Side-chain swaps in a nanobody against a YdhG-like protein

The target, a YdhG-like domain-containing protein from Alphaproteobacteria: MAKSDFRTVEDYFASRSPEEREVLLAMQAAILDVVPEAEPVISYQIPAYRHHGWIFYLSAHTNHYTLSCPPPFFEGFKAELAPWKVSKSAVQFPKDRPVPYALISDMAKVRARENEARTA

The starting nanobody, numbered sequentially rather than by an antibody scheme: EVQLVESGGRLVRTGGSLRLSCAASGFSIFMYAMGWFRQAPGKEREVVAAISAFDGDTTHASFVKGRFTISRDNAKNTVYLQMNSLKPEDTAVYYCAAADDWESKEESEYDYWGQGTQVTVSS

The predicted pose of the binder on its target:
Amino acid sequence: MAKSDFRTVEDYFASRSPEEREVLLAMQAAILDVVPEAEPVISYQIPAYRHHGWIFYLSAHTNHYTLSCPPPFFEGFKAELAPWKVSKSAVQFPKDRPVPYALISDMAKVRARENEARTA
Amino acid sequence: EVQLVESGGRLVRTGGSLRLSCAASGFSIFMYAMGWFRQAPGKEREVVAAISAFDGDTTHASFVKGRFTISRDNAKNTVYLQMNSLKPEDTAVYYCAAADDWESKEESEYDYWGQGTQVTVSS
């Protein structure tokens, strides 16, 4: 069994370096400030946020942070996400550049509204 | 610490089937591109199949012609290679690898490698 079996988002954050933890907490804050109802959980051993379905997953990698969302959500932010590497379901924020917290908040708000509309 | 441990390699007869497993620890395979590679004696290592991070999109080398299927079980943190209709030319050491990116097709882009598992296909 893998040594990194996290049970809570807090366990994941505690396992990260101080620098990684600071950034991940700020990314979480960017989500929760605009979607305070979102539930932080561990899914696939990484932090995930639920509100009428999945909002985002967060993970730290060797040289970047990743924000993930079920496709095709990021297609609607193609222009805003142009500075970063983007796939159908993931965006990479390099560790040597500032993470765009305001953009994360904007996207989280839109995603939460989409989820609410889908389940209404 | 990142570790990849392959298992399941053994001797099988031509036409047989075999499933390889790759147990990952120290990271979630959901976040990484995962691949199977093989190296036959005297040949360069070549990609067999890959599965992307997050979406789980798969690609397979043309020389396996739908005989091999990569898959993953994120809950078990394990990647599989189902090998059917095995031929003697499939004899090789098979390696599991992970790339710190959501997709990768080139051997040089894979950062973490397992020790390999031997598959031998007899006539």

All structures and binding outcomes here come from computation, and none has been measured.

1. The swap F54→H, in the nanobody's CDR2, comes out behind the starting design in the prediction. F54 rests against target T66, S68 and A90, small side chains on the target's strands. Histidine offers a smaller, more polar ring that may cover this patch less well, but the variant cannot be placed reliably on the target, so its contacts are unknown. The starting design remains the incumbent, the best so far.

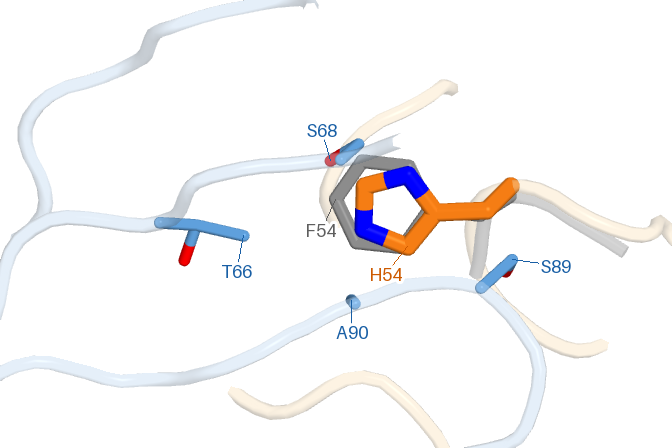
F54→H beside target T66, S68, S89 and A90, with the old side chain gray, the new one orange and target residues blue. Here and below, any dashes link polar atoms that lie close in one sampled model; the discussion ignores those that don't recur across predictions.

2. Pairing F54→H with W102→F in CDR3 leaves computed binding about level. H54 lies against target T66 and A90 and hydrogen-bonds to S68. F102 keeps the tryptophan's contacts with target K85, V86, S87 and Q92 and adds A90 and V91, while binder D100 loses its hydrogen bond to target T62. Since H54 alone is unfavorable, F102 may be offsetting its cost. The incumbent stays.

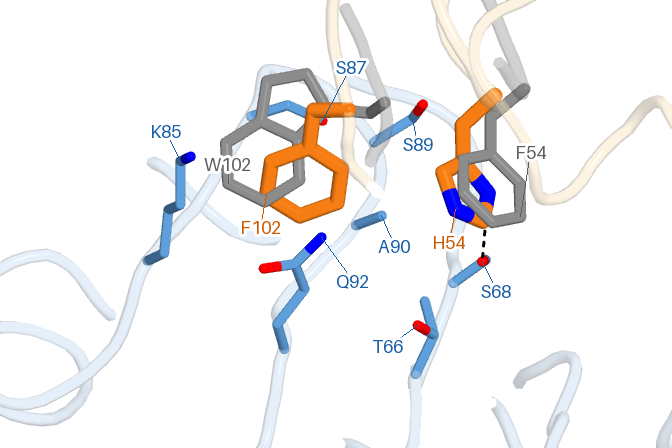
F54→H and W102→F among target T66, S68, K85, S87, A90 and Q92.

3. With S28→F in CDR1, the nanobody is predicted to bind far more weakly. The serine hydroxyl hydrogen-bonds to the backbone of target Y44. Phenylalanine cannot make that bond and needs much more room. Either could explain the loss, though there is no dependable model of this complex to check.

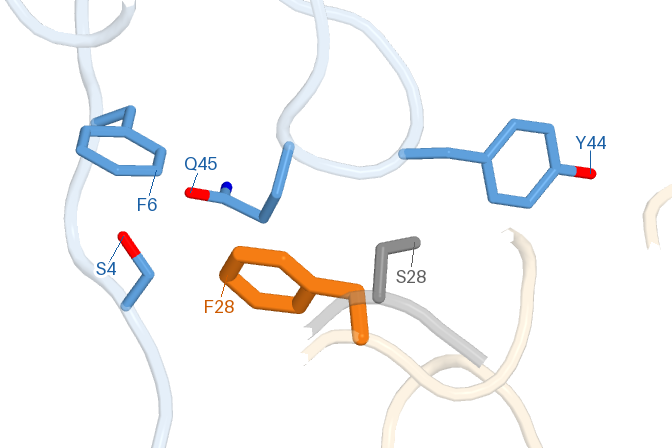
S28→F near target S4, F6, Y44 and Q45.

4. Computed binding goes down sharply with D55→R in CDR2 and W102→Y in CDR3. In the incumbent, D55 lies against target K88 and hydrogen-bonds to S89, while W102 covers target K85 through S87 and Q92. Arginine would bring a positive charge close to a lysine, and tyrosine adds a hydroxyl that may lack a partner. The variant's placement is uncertain, and neither swap can be blamed alone.

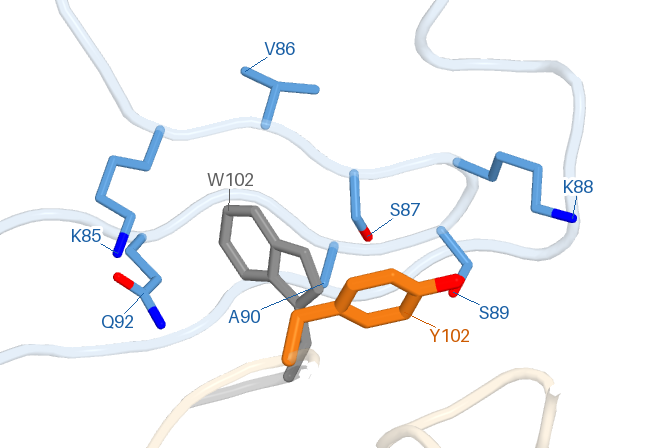
W102→Y, overlaid on the incumbent's pose, with target K85 through A90 and Q92.

5. The variant carrying F30→V in CDR1 and Y112→F in CDR3 is expected to be a much weaker binder. F30 nestles against target Y44 and I46, a hydrophobic patch that a short valine may fail to reach. Binder Y112 has no consistent contact with the target. That makes position 30 the likelier cause, but the swaps come together and yield no trustworthy binding geometry.

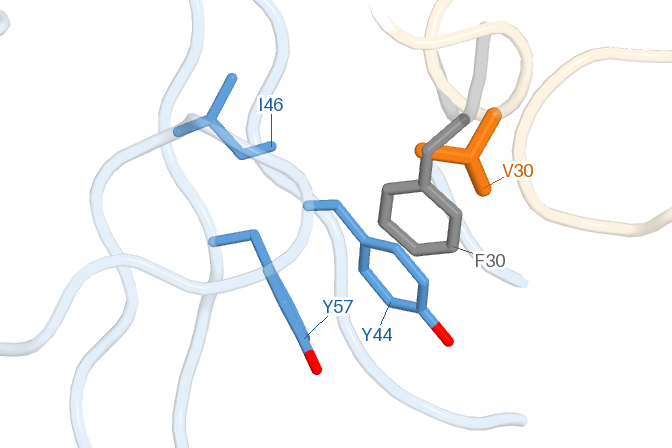
F30→V with target Y44, I46 and Y57.

6. On its own, W102→F comes out far ahead in the prediction. Phenylalanine retains target K85, V86, S87 and Q92 as neighbors and also reaches A90 and V91, suggesting that the smaller ring settles more snugly against the strand. The gain comes despite the loss of the hydrogen bond from binder D100 to target T62, and it supports the idea of opposing effects in variant 2. This design becomes the incumbent, and F102 is carried forward.

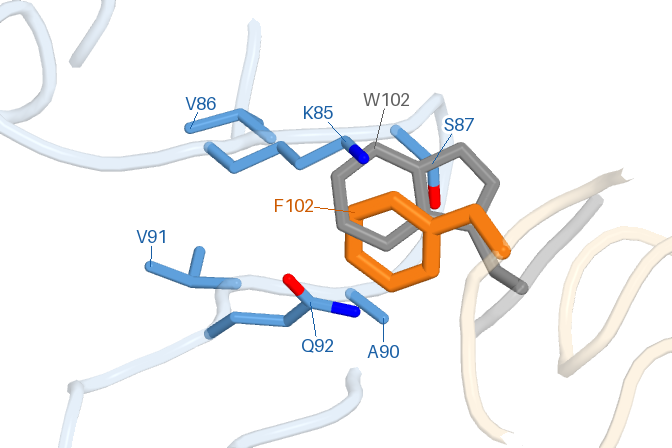
W102→F with target K85, V86, S87, A90, V91 and Q92.

7. G26→S in CDR1 makes no appreciable difference to predicted binding. The glycine only grazes target M1, K3 and S4, at the start of the chain, and serine merely brushes K3. A small polar side chain seems to find little to do at this edge of the interface, and the swap is not kept.

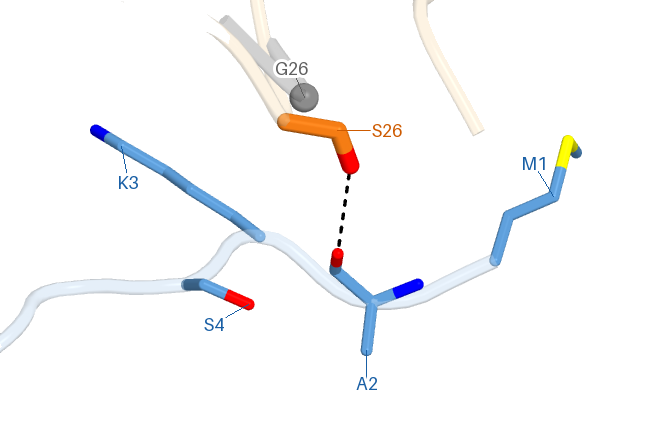
G26→S beside target M1, A2, K3 and S4.

8. Together, F54→M in CDR2 and D101→G in CDR3 send computed binding down steeply. The flexible methionine keeps target S68 but trades T66 and A90 for Y57 and S89. Glycine gives up the aspartate's salt bridge to target K85 and hydrogen bond to Q92. The nanobody also shifts, so that its F30 loses target I46 and its M31 loses target S59 and H61. The disturbance thus reaches a loop that was never changed, though this variant cannot show which swap causes it.

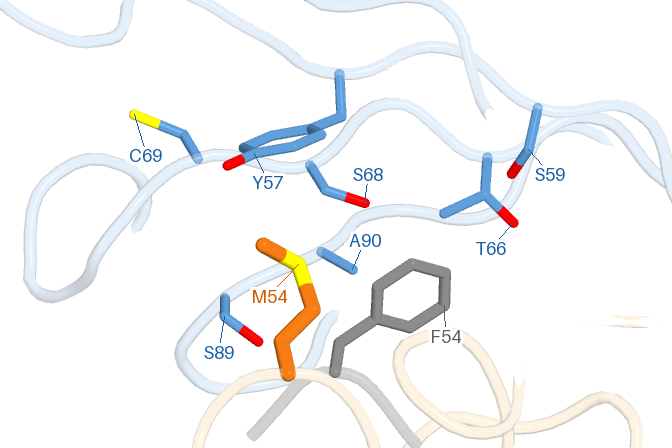
F54→M amid target Y57, S59, T66, S68, S89 and A90.

9. M31→Q in CDR1 with D57→V in CDR2 is predicted to bind more weakly. The incumbent's M31 touches target I46, S59 and H61, whereas glutamine keeps only H61. Uncharged valine cannot replace the salt bridge from D57 to target K88, and nearby binder D55 also loses its packing and backbone hydrogen bond with that lysine. Both loops give something up, so the cost may be shared.

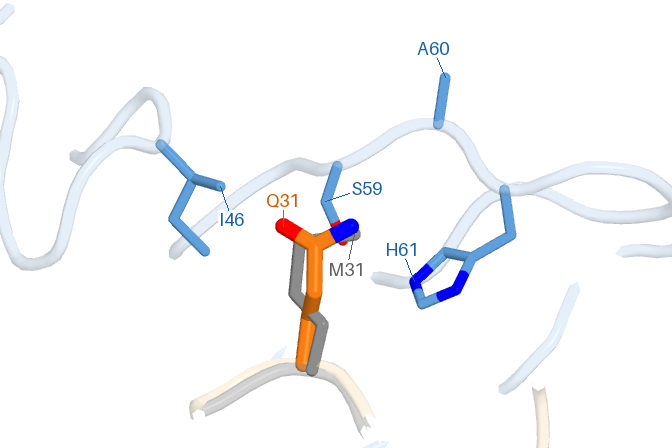
M31→Q next to target I46, S59, A60 and H61.

10. The combination of M31→D and F54→N falls far behind the incumbent in the prediction. Both swaps replace a sizable hydrophobic side chain with a short polar one. This plausibly uncovers target I46, S59 and H61 at one site and T66, S68 and A90 at the other. No convincing bound arrangement emerges, so that inference rests on the old contacts alone.

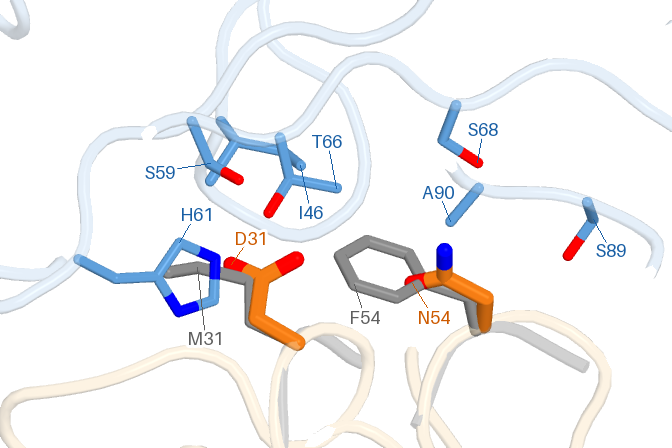
M31→D and F54→N, superimposed on the incumbent's pose, with target I46, S59, H61, T66, S68 and A90.

11. D101→G alone is expected to give a far weaker binder. The salt bridge to target K85 and the hydrogen bond to Q92 disappear, leaving only a glancing contact with Q92. Isolated from its partner in variant 8, the swap is enough for a large loss. The missing carboxylate is the simplest explanation, although glycine may also loosen CDR3.

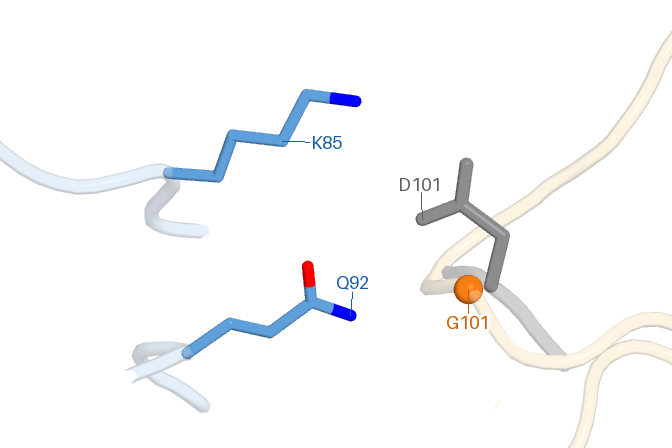
D101→G with target K85 and Q92.

12. Computed binding drops a long way with G26→R and D101→I. Arginine comes to rest against target M1, which glycine hardly reached. Isoleucine makes no lasting target contact in place of the aspartate's bonds to K85 and Q92, and binder F30 loses its contact with target Y57. The result fits a need for the carboxylate at 101, but a cost from R26 cannot be excluded.

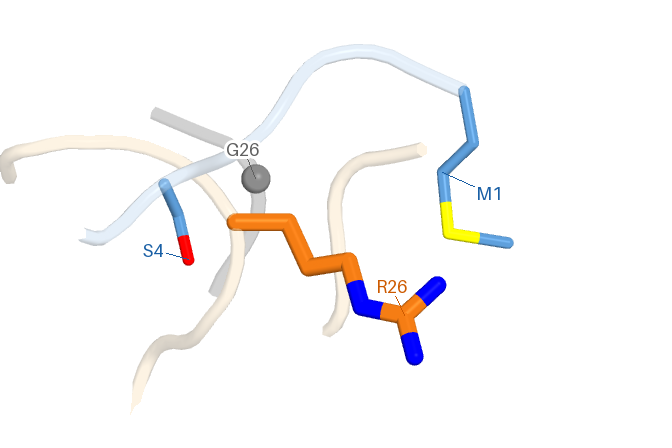
G26→R beside target M1 and S4.

13. D100→E in CDR3 comes out behind in the prediction. The aspartate both leans on target H61 and hydrogen-bonds to it. Glutamate, one methylene longer, hydrogen-bonds to target H61 and T62 but gives up the packing, while binder Y32 gains contact with H61. These contacts do not clearly explain the decline, and they show that an added hydrogen bond need not improve a design.

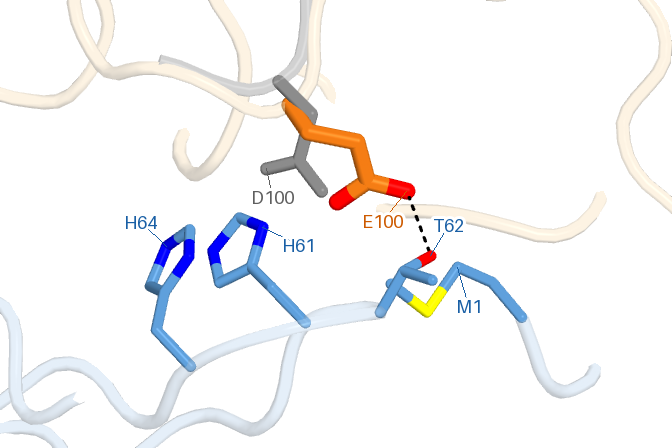
D100→E near target M1, H61, T62 and H64.

14. With D55→Q and D101→E, the nanobody is predicted to bind much more weakly. The incumbent's D55 hydrogen-bonds to target S87 and S89 and to the backbone of K88 and S89, while its D101 engages target K85 and Q92. Both swaps lengthen a side chain, which could misalign these distance-sensitive bonds. The variant's modelled position is too uncertain to say which survive.

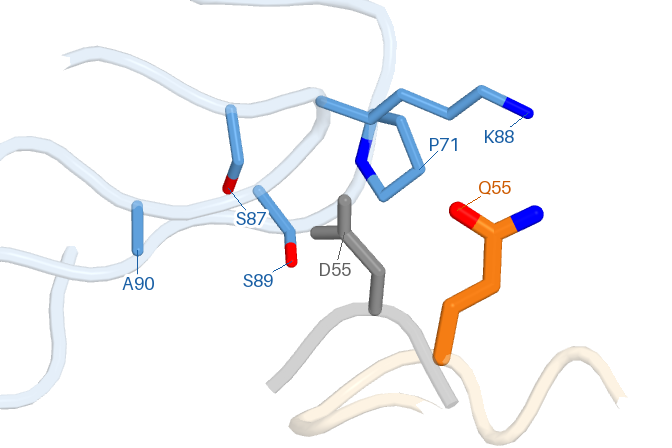
D55→Q with target P71, S87, K88, S89 and A90.

15. D55→Q by itself also lowers computed binding greatly. Of the aspartate's network with the target loop from S87 to S89, glutamine retains only hydrogen bonding to S89, and the packing against K88 is gone. A short, negatively charged side chain appears to suit this loop, with its hydroxyls, backbone amides and lysine, in a way that a longer neutral amide does not.

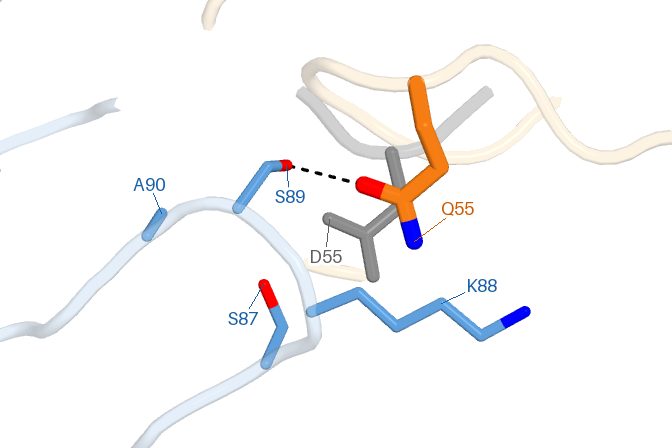
D55→Q beside target S87, K88, S89 and A90.

16. F102→L in CDR3 yields what is expected to be a weaker binder. Leucine still meets target K85 and Q92 but loses V86, S87, A90 and V91. Taken with the tryptophan comparison, this suggests that shape matters as well as hydrophobicity: a single flat ring fits better than either a branched chain or a larger fused ring. The incumbent keeps F102.

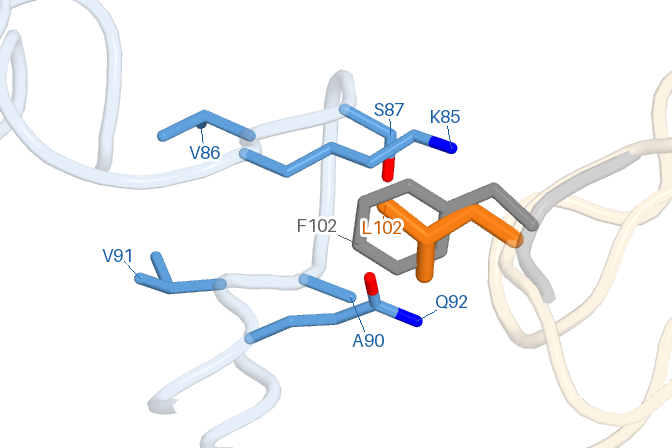
F102→L with target K85, V86, S87, A90, V91 and Q92.

17. F27→L and M31→E, both in CDR1, give a variant predicted to bind more tightly. Position 27 only skims target S4 and Q45 with either side chain. E31 preserves packing against target I46 and H61 and adds hydrogen bonds to S59 and H61, and binder Y32 gains contact with H61. Glutamate may combine methionine's reach with a useful charged tip. Still, L27 could contribute, and the earlier Q31 and D31 also came with second swaps, so no comparison at 31 is clean. Both swaps enter the new incumbent.

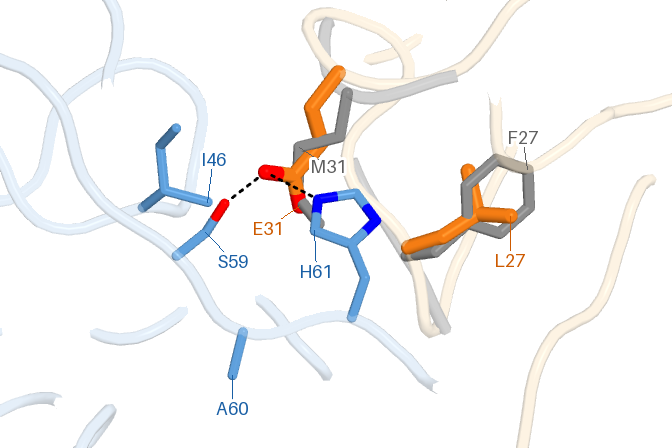
M31→E and F27→L, shown with target I46, S59, A60 and H61.

18. S28→T in CDR1 lands far behind in the prediction. Threonine presses against target Y44 instead of hydrogen-bonding to its backbone, and binder F30 loses contact with target Y57. The hydroxyl is still present, so the added methyl group may turn it away or crowd the loop. As with phenylalanine here, extra bulk seems poorly tolerated, and S28 stays.

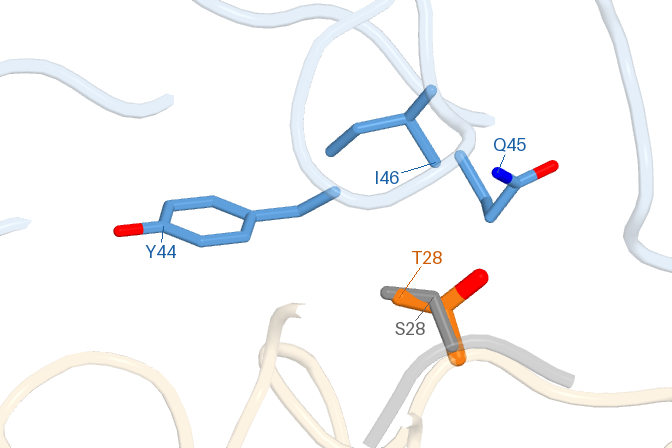
S28→T next to target Y44, Q45 and I46.

The best design overall is variant 17, which carries F27→L, M31→E and W102→F. It comes out far ahead of the start in the prediction, though confidence in its modelled interface is only moderate.

Its sequence: EVQLVESGGRLVRTGGSLRLSCAASGLSIFEYAMGWFRQAPGKEREVVAAISAFDGDTTHASFVKGRFTISRDNAKNTVYLQMNSLKPEDTAVYYCAAADDFESKEESEYDYWGQGTQVTVSS

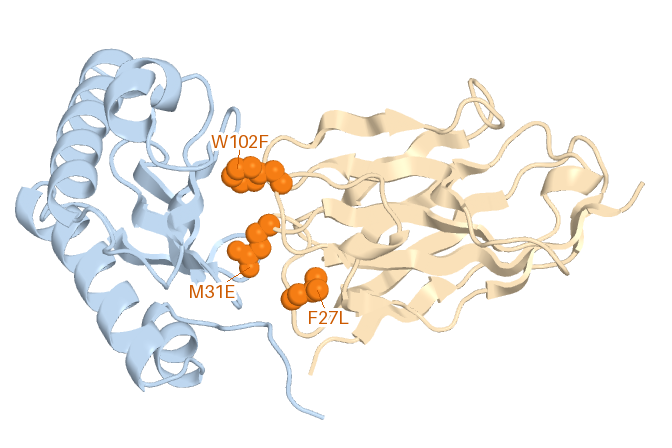
The whole final complex, with the target pale blue, the nanobody pale orange and side chains that differ from the start as orange spheres.

For this target, the predictions favor well-fitted aromatic rings alongside precisely placed acidic groups. In CDR3, they prefer phenylalanine at 102 over tryptophan or leucine, lying across target K85 to S87 and A90 to Q92. Next to it they favor aspartate at 101, for target K85 and Q92, and aspartate over glutamate at 100, for target H61. In CDR2, they favor F54 on target T66, S68 and A90, and D55 bonded to the target's S87 to S89 loop. Binder D57 pairs with target K88, although its separate worth is untested.

In CDR1, the favored design has a small serine at 28 for the backbone of target Y44. On the less direct evidence of paired swaps, it also has an aromatic F30 against target Y44, I46 and Y57, and E31, accompanied by L27, reaching target S59 and H61. Framework N74 and N77 touch target Y44 and Q45 but are never varied. The predictions argue against adding bulk at 28, replacing the phenyl ring at 54, or giving up the aspartates at 55 and 101. Even swaps that look conservative, such as S28→T and D100→E, can lower computed binding.